# Nanobody substitutions against Thioclava CheZ

The target was the chemotaxis protein CheZ from Thioclava, possibly a single domain of it.

Target sequence: MQQQARRVPLADLTARVGRELEALARMSISLQRALSASGIDSSLAPQIIRELQSIDRISQSLEDLGVFVSTLAEQISPDLACDADPIFASLRLQDLADALDPQHFTEIETRASEGDVSWL

Starting nanobody (VHH), numbered sequentially along the chain: QVQLQESGGGLVQAGGSLRLSCAASGRTLGIDLMGWFRQAPGTEREFVAAINRSDGSTYYADSVKGRFTISIDKAKNTVYLQMNSLKPEDTAVYYCAANSILYYGYSTDYWGQGTQVTVSS

Backbone model:
Amino acid sequence: MQQQARRVPLADLTARVGRELEALARMSISLQRALSASGIDSSLAPQIIRELQSIDRISQSLEDLGVFVSTLAEQISPDLACDADPIFASLRLQDLADALDPQHFTEIETRASEGDVSWL
Amino acid sequence: QVQLQESGGGLVQAGGSLRLSCAASGRTLGIDLMGWFRQAPGTEREFVAAINRSDGSTYYADSVKGRFTISIDKAKNTVYLQMNSLKPEDTAVYYCAANSILYYGYSTDYWGQGTQVTVSS
């Protein structure tokens, strides 16, 4: 038995990518704050401190790219769709692929309870 | 990024009905869940009902099943909670919530300011 080719709304997919990029930016910032709170940077050689400052540029880039992609998604026609199979098959992180998929039913209880109020 | 505005709260007699509304604005594309929580004084905020925007699936706390119905008007980005057969123990501040399920980091919740529902005996 052969499944029908699955189509996903391009605007929704694009918006989900933007949200994940913004989340990566927040995670990178949180890591920088944890390092500062630990005091580890006060004992590092200057050239190592300069390399750690490049993480700040990465965080800013992720935030900007996330906002850019999210804004771009708002300009995409809601009627446009793309073939889901080749896009999601190229991803190695299955949980990331699931989070990006607008039609995937994600187990809400597990993800909601990791950092926020339980939804179920 | 997402703003939630509740309306429809008030005072009602036991056995009565109320309909809560929650209008979402801002960057609502990609929101997975919308729903309702409630909090009575001296208690923790508890789940009431949720709806998955993509497939329309609904979820209810056991305490409200059969009495409350959640629905969505996607065109207006508005979620409704129809509350029937109200009991004094339903008295609480009701909060609208929206959630984006994320792979990187924790899920992000958005909250409204809350609307008071008071059920008198």

All structures and outcomes here are computed predictions, not laboratory measurements.

## The CDR3 loop

In trial 1, S100T was predicted to be beneficial for binding. The starting design had no reliable pose, whereas the variant placed T100 against target R19. Threonine's extra methyl may have helped pack against the arginine or steadied the loop. S100T became the running best.

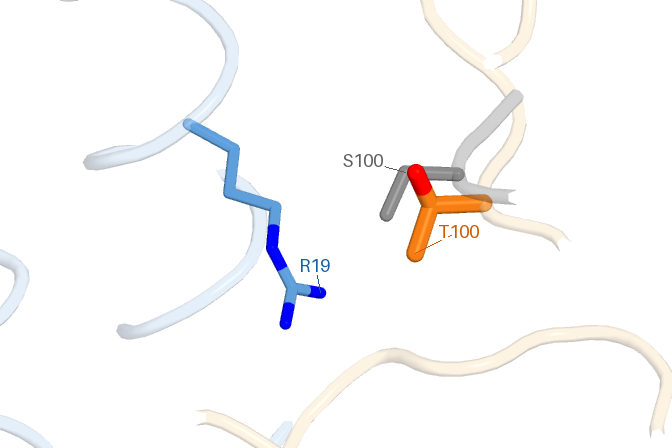
S100T beside target R19, with the old side chain gray, the new one orange and target residues blue, as in all close-ups. Here and below, any dashes link polar atoms that lie close in one sampled model; some don't hold up in repeat predictions, and the text doesn't count them.

In trial 2, modelling suggested that N99V left affinity about where it was. Valine lay against target W119, as asparagine had. Elsewhere, binder D32 and L102 gained packing on target I108 and E20, while binder I101 left target T106 and binder D109 lost its hydrogen bond to W119. These changes may have offset one another, and the substitution was not retained.

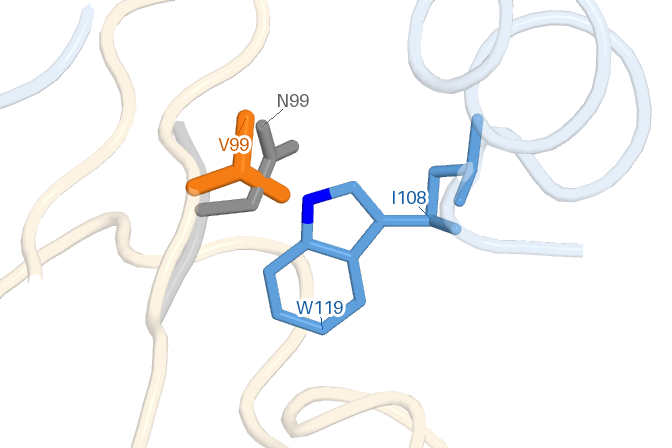
N99V with target I108 and W119.

In trial 3, Y104R fell far short of the running best in prediction. The tyrosine had rested on target E20, A23, L24, M27 and L96, with a backbone hydrogen bond to E20. The variant could not be placed with confidence, perhaps because a long, charged side chain suited this largely nonpolar patch poorly.

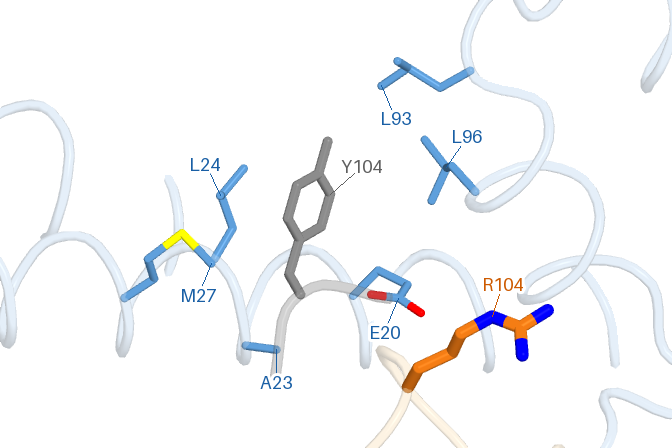
Y104R laid onto the earlier pose, with target E20, A23, L24, M27, L93 and L96.

In trial 4, the L102F variant was probably a much weaker binder than the running best. Leucine had contacted target R19 and A23, and phenylalanine yielded no dependable pose. Both side chains are hydrophobic, and the contacts did not explain so large a loss.

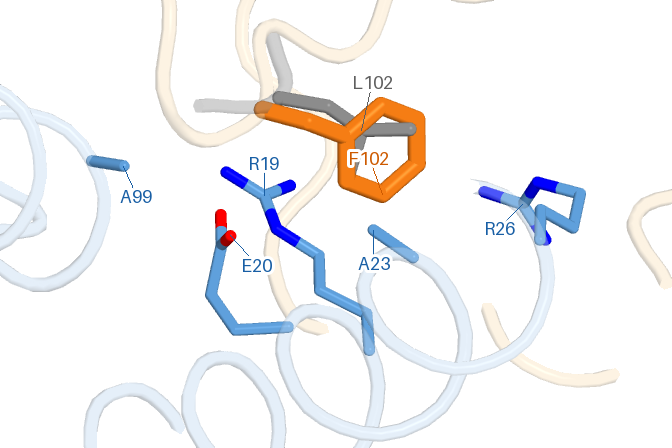
L102F near target R19, E20, A23 and R26.

## CDR1 and the surrounding binding face

In trial 5, the I31L variant's affinity probably stayed level with the running best. Both isomers only grazed target R16 and R19, so moving a methyl branch presumably altered little. I31 was kept.

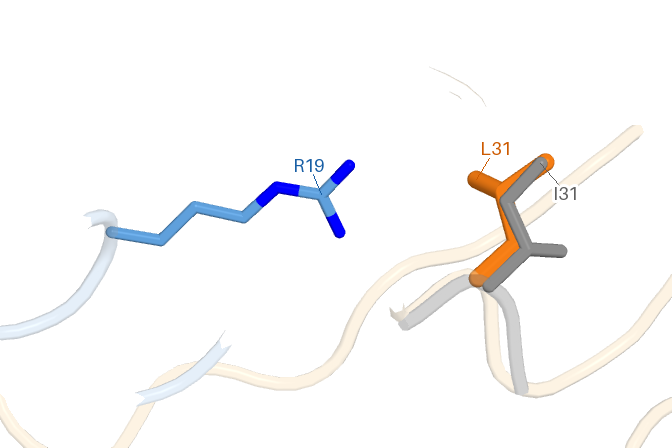
I31L beside target R19.

In trial 6, the complex bearing Y59D and Y103E was likely far looser than that of the running best, and its pose was uncertain. Y59, in CDR2, had touched target L120. Y103 had packed against target L93, D95 and L96 and made a backbone hydrogen bond to E20. Replacing aromatic rings with carboxylates plausibly removed packing and brought like charges together, although the two effects could not be separated.

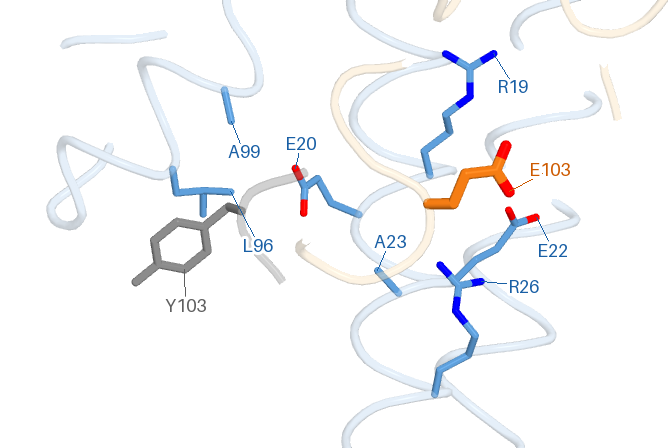
Y103E laid onto the earlier pose, near target R19, E20, A23 and L96.

In trial 7, L29V, N52D and Y59Q together were predicted to harm binding, and no reliable pose emerged. L29 had lain across target A11, A15 and A73, with its backbone hydrogen-bonded to R19. N52 had brushed target F105, and Y59 had met target L120. A shorter valine may have failed to reach the alanines, but either CDR2 substitution could also have been responsible.

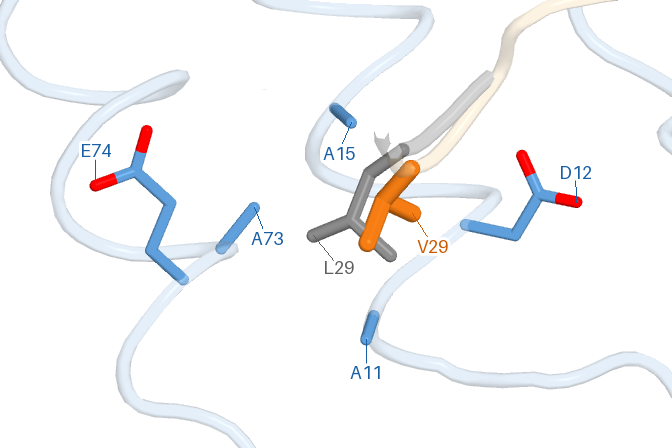
L29V near target A11, A15 and A73.

In trial 8, the model suggested that G30S, L33A and D109T left affinity much lower than before, with no settled binding position. The G30 backbone had hydrogen-bonded to target D12 and R19. L33 had packed among target F105, I108 and W119, and binder D109 had both touched and hydrogen-bonded to W119. Alanine would leave much of that hydrophobic cluster uncovered, a plausible cost that was not tested alone.

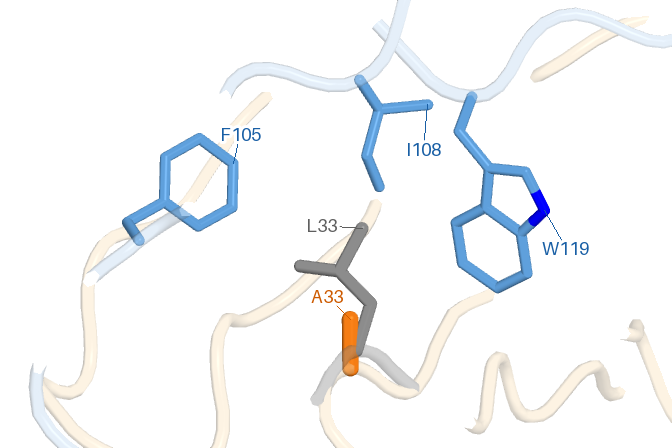
L33A laid onto the earlier pose, with target F105, I108 and W119.

In trial 9, the pair G35N and A97Q substantially underperformed the running best in prediction and gave no trustworthy pose. A97 had contacted target W119, and G35 had just reached it. Larger polar side chains may have crowded the space that these small residues left for the indole ring.

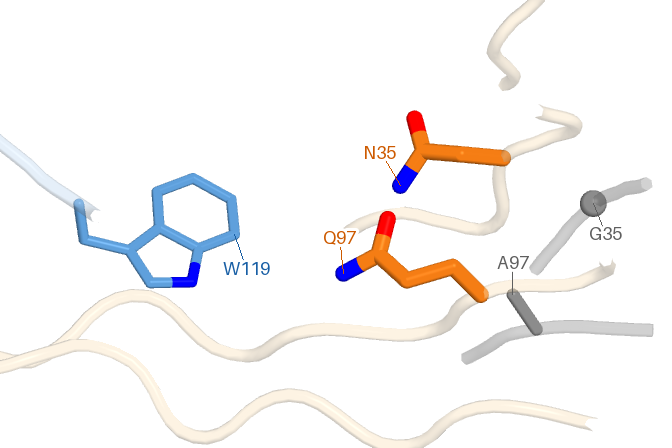
A97Q and G35N beside target W119.

In trial 10, the variant with I31W, A50F and N99V was probably a weaker binder than the running best, and its placement was unresolved. I31 had been marginal to target R16 and R19, while A50 and N99 had both met target W119. Since N99V alone had made little difference, one or both bulky aromatics were the likelier cause. The running best still carried only S100T.

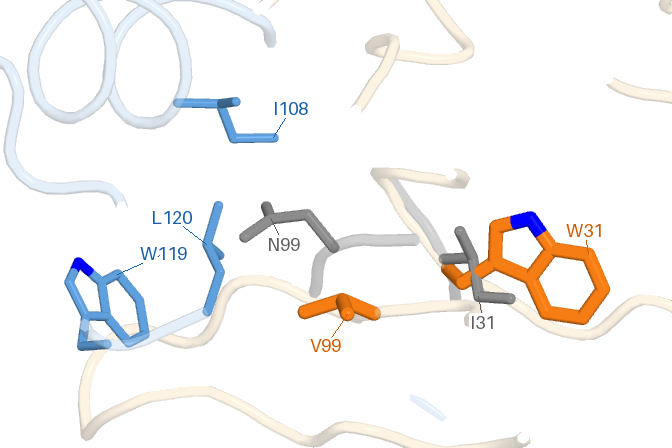
N99V and I31W, with target I108, W119 and L120.

## Loop contacts around target R19

In trial 11, the G30N variant's affinity probably rose above the running best. Asparagine kept glycine's backbone hydrogen bond to target R19, lost the one to D12, and added packing against R19. Binder D32 and R53 formed salt bridges with target R19 and D12, respectively. The binder's I101 backbone gained a hydrogen bond to R19 as L29 lost one, and I101 also left target T106. The added charge pairing may have outweighed the losses, and G30N was carried forward.

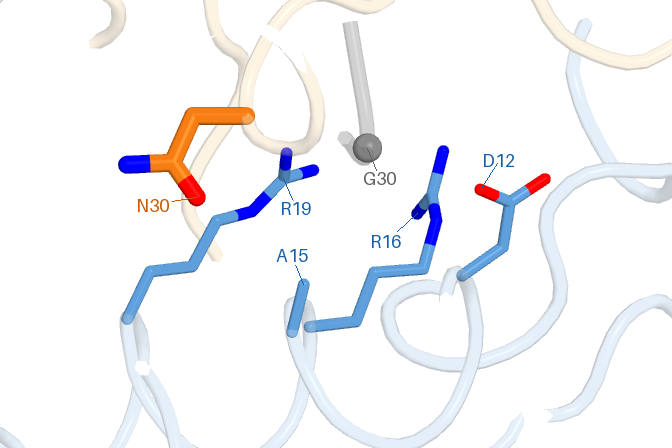
G30N with target D12, A15, R16 and R19.

In trial 12, the complex bearing N52V, I101R and L102G was likely looser than that of the running best, with no clear pose. N52 had only skimmed target P102 and F105. Besides its backbone bond to target R19, I101 had packed against target F105 and I108, while L102 had covered R19 and A23. A charge in the hydrophobic contact or a flexible glycine without a side chain could each have unsettled CDR3.

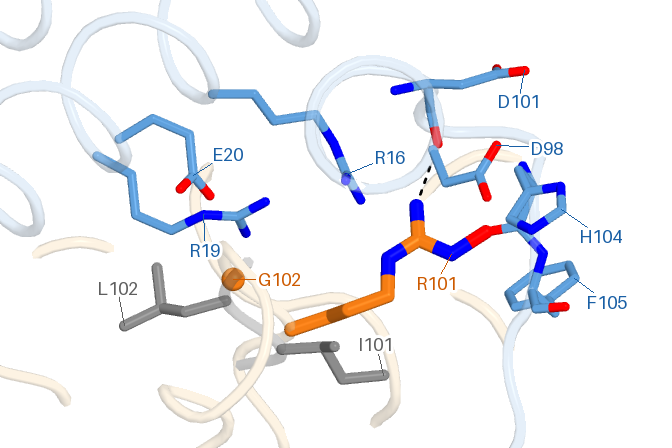
I101R and L102G near target R16, R19, E20 and F105.

In trial 13, D55T with L102Y was predicted to benefit binding. D55 had lacked a consistent partner, whereas T55 rested on target Q103. Y102 kept leucine's contacts with target R19 and A23, added E20, and made a backbone hydrogen bond to target R111. Binder Y59 also gained a hydrogen bond to target E109. Tyrosine's hydroxyl may have suited these charged surroundings better than phenylalanine's bare ring, but neither substitution was isolated. Both entered the running best.

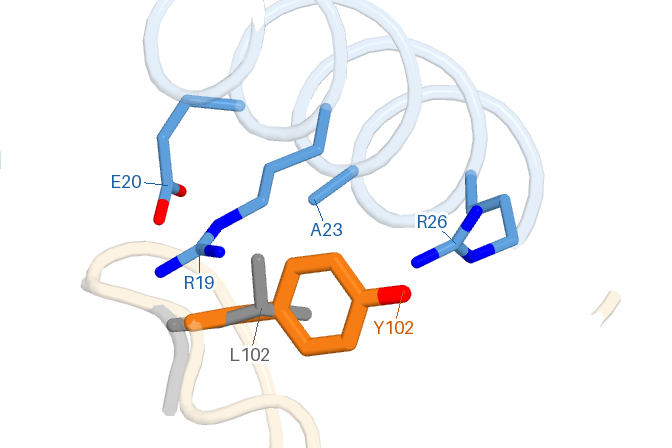
L102Y with target R19, E20, A23 and R26.

## CDR2 and CDR3

In trial 14, modelling suggested that S57R left affinity essentially unchanged. Serine had scarcely reached target F105, while arginine packed against it and formed a salt bridge with target E109. The cost of desolvating and ordering the arginine may have cancelled these gains. The running best was unchanged.

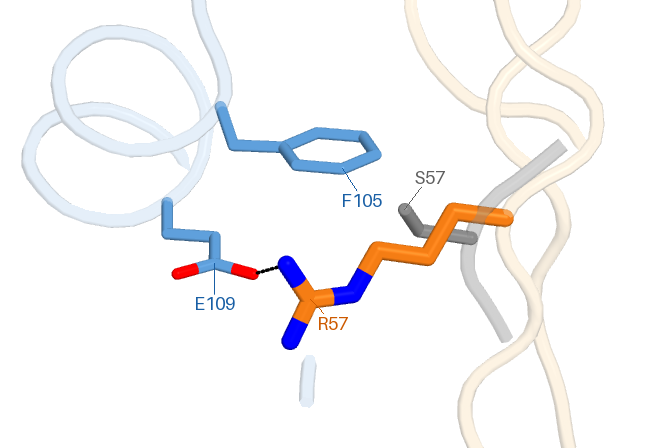
S57R with target F105 and E109.

In trial 15, the set S57R, N99V and Y104G outperformed the running best in prediction. The pose shifted, and R57 added hydrogen bonds to the backbone of target Q103 and H104 alongside its F105 and E109 contacts. V99 remained on target W119. G104 had no persistent contact, giving up tyrosine's packing on target L24 and M27 and its backbone bond to E20.

Binder L33 and N52 now engaged target E109. Binder F47 moved from target L120 to V117, while binder F37 left V117 and S118. S57R and N99V had each been neutral in earlier designs, so removing the tyrosine may have allowed a better seating, although Y104G was never tested alone. All three were retained.

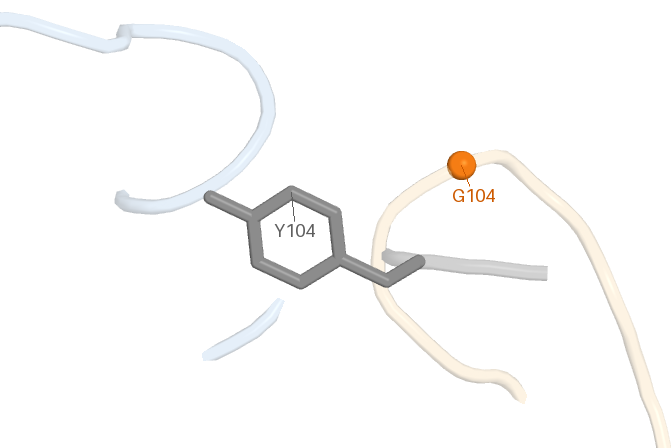
Y104G with the old binder laid onto the new pose and no target residue close enough to be drawn.

In trial 16, the Y102W variant was probably a far weaker binder than the running best. Tryptophan kept target R19 and reached R26 but lost E20 and A23. Binder T100 left R19 and binder A97 left target W119, while binder F37 and Y103 gained packing on target L120 and E20. The larger ring may have displaced CDR3, and Y102 was kept.

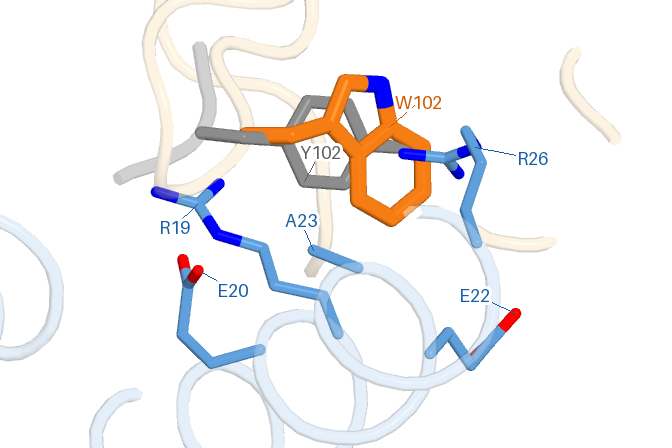
Y102W with target R19, E20, E22, A23 and R26.

## The assembled interface

The best design, from trial 15, carried G30N, D55T, S57R, N99V, S100T, L102Y and Y104G. It was predicted to bind far better than the start, with moderate confidence in its interface.

Final sequence: QVQLQESGGGLVQAGGSLRLSCAASGRTLNIDLMGWFRQAPGTEREFVAAINRSTGRTYYADSVKGRFTISIDKAKNTVYLQMNSLKPEDTAVYYCAAVTIYYGGYSTDYWGQGTQVTVSS

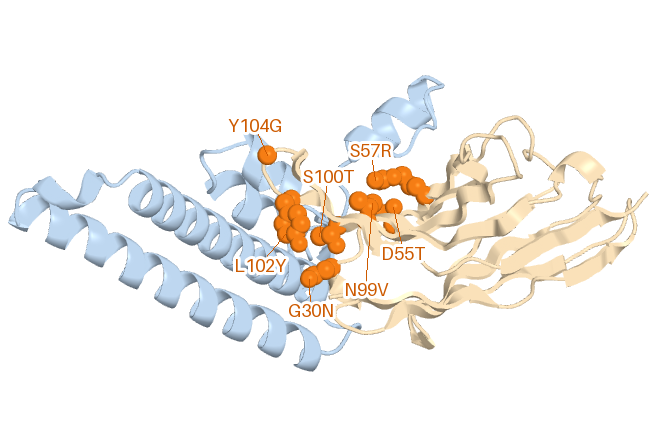
The final complex, with the target pale blue, the binder pale orange and side chains that differ from the start as orange spheres.

The predictions favored surrounding target R19 with binder N30, D32, T100, I101 and Y102, combining backbone hydrogen bonds, a salt bridge and packing. Only N30 and T100 had support from single substitutions. At binder position 102, leucine was tolerated and tyrosine accompanied a gain, whereas phenylalanine and tryptophan fared badly.

Nonpolar target surfaces were matched by hydrophobic or aromatic binder residues: L29 on target A15 and A73, I101 on I108, Y103 on L96, and L33, F37, A97 and V99 around W119. Acidic target residues met complementary partners, with binder R27 at E22, R53 and S54 at D12, and N52, R57 and Y59 at E109.

The predictions disfavored arginine at binder position 104, where glycine was acceptable in the shifted pose. Less certainly, because the substitutions came in sets, they argued against shortening L29 or L33, putting charge at binder positions 101 or 103, replacing Y59 with aspartate or glutamine, and enlarging G35, A50 or A97 beside target W119.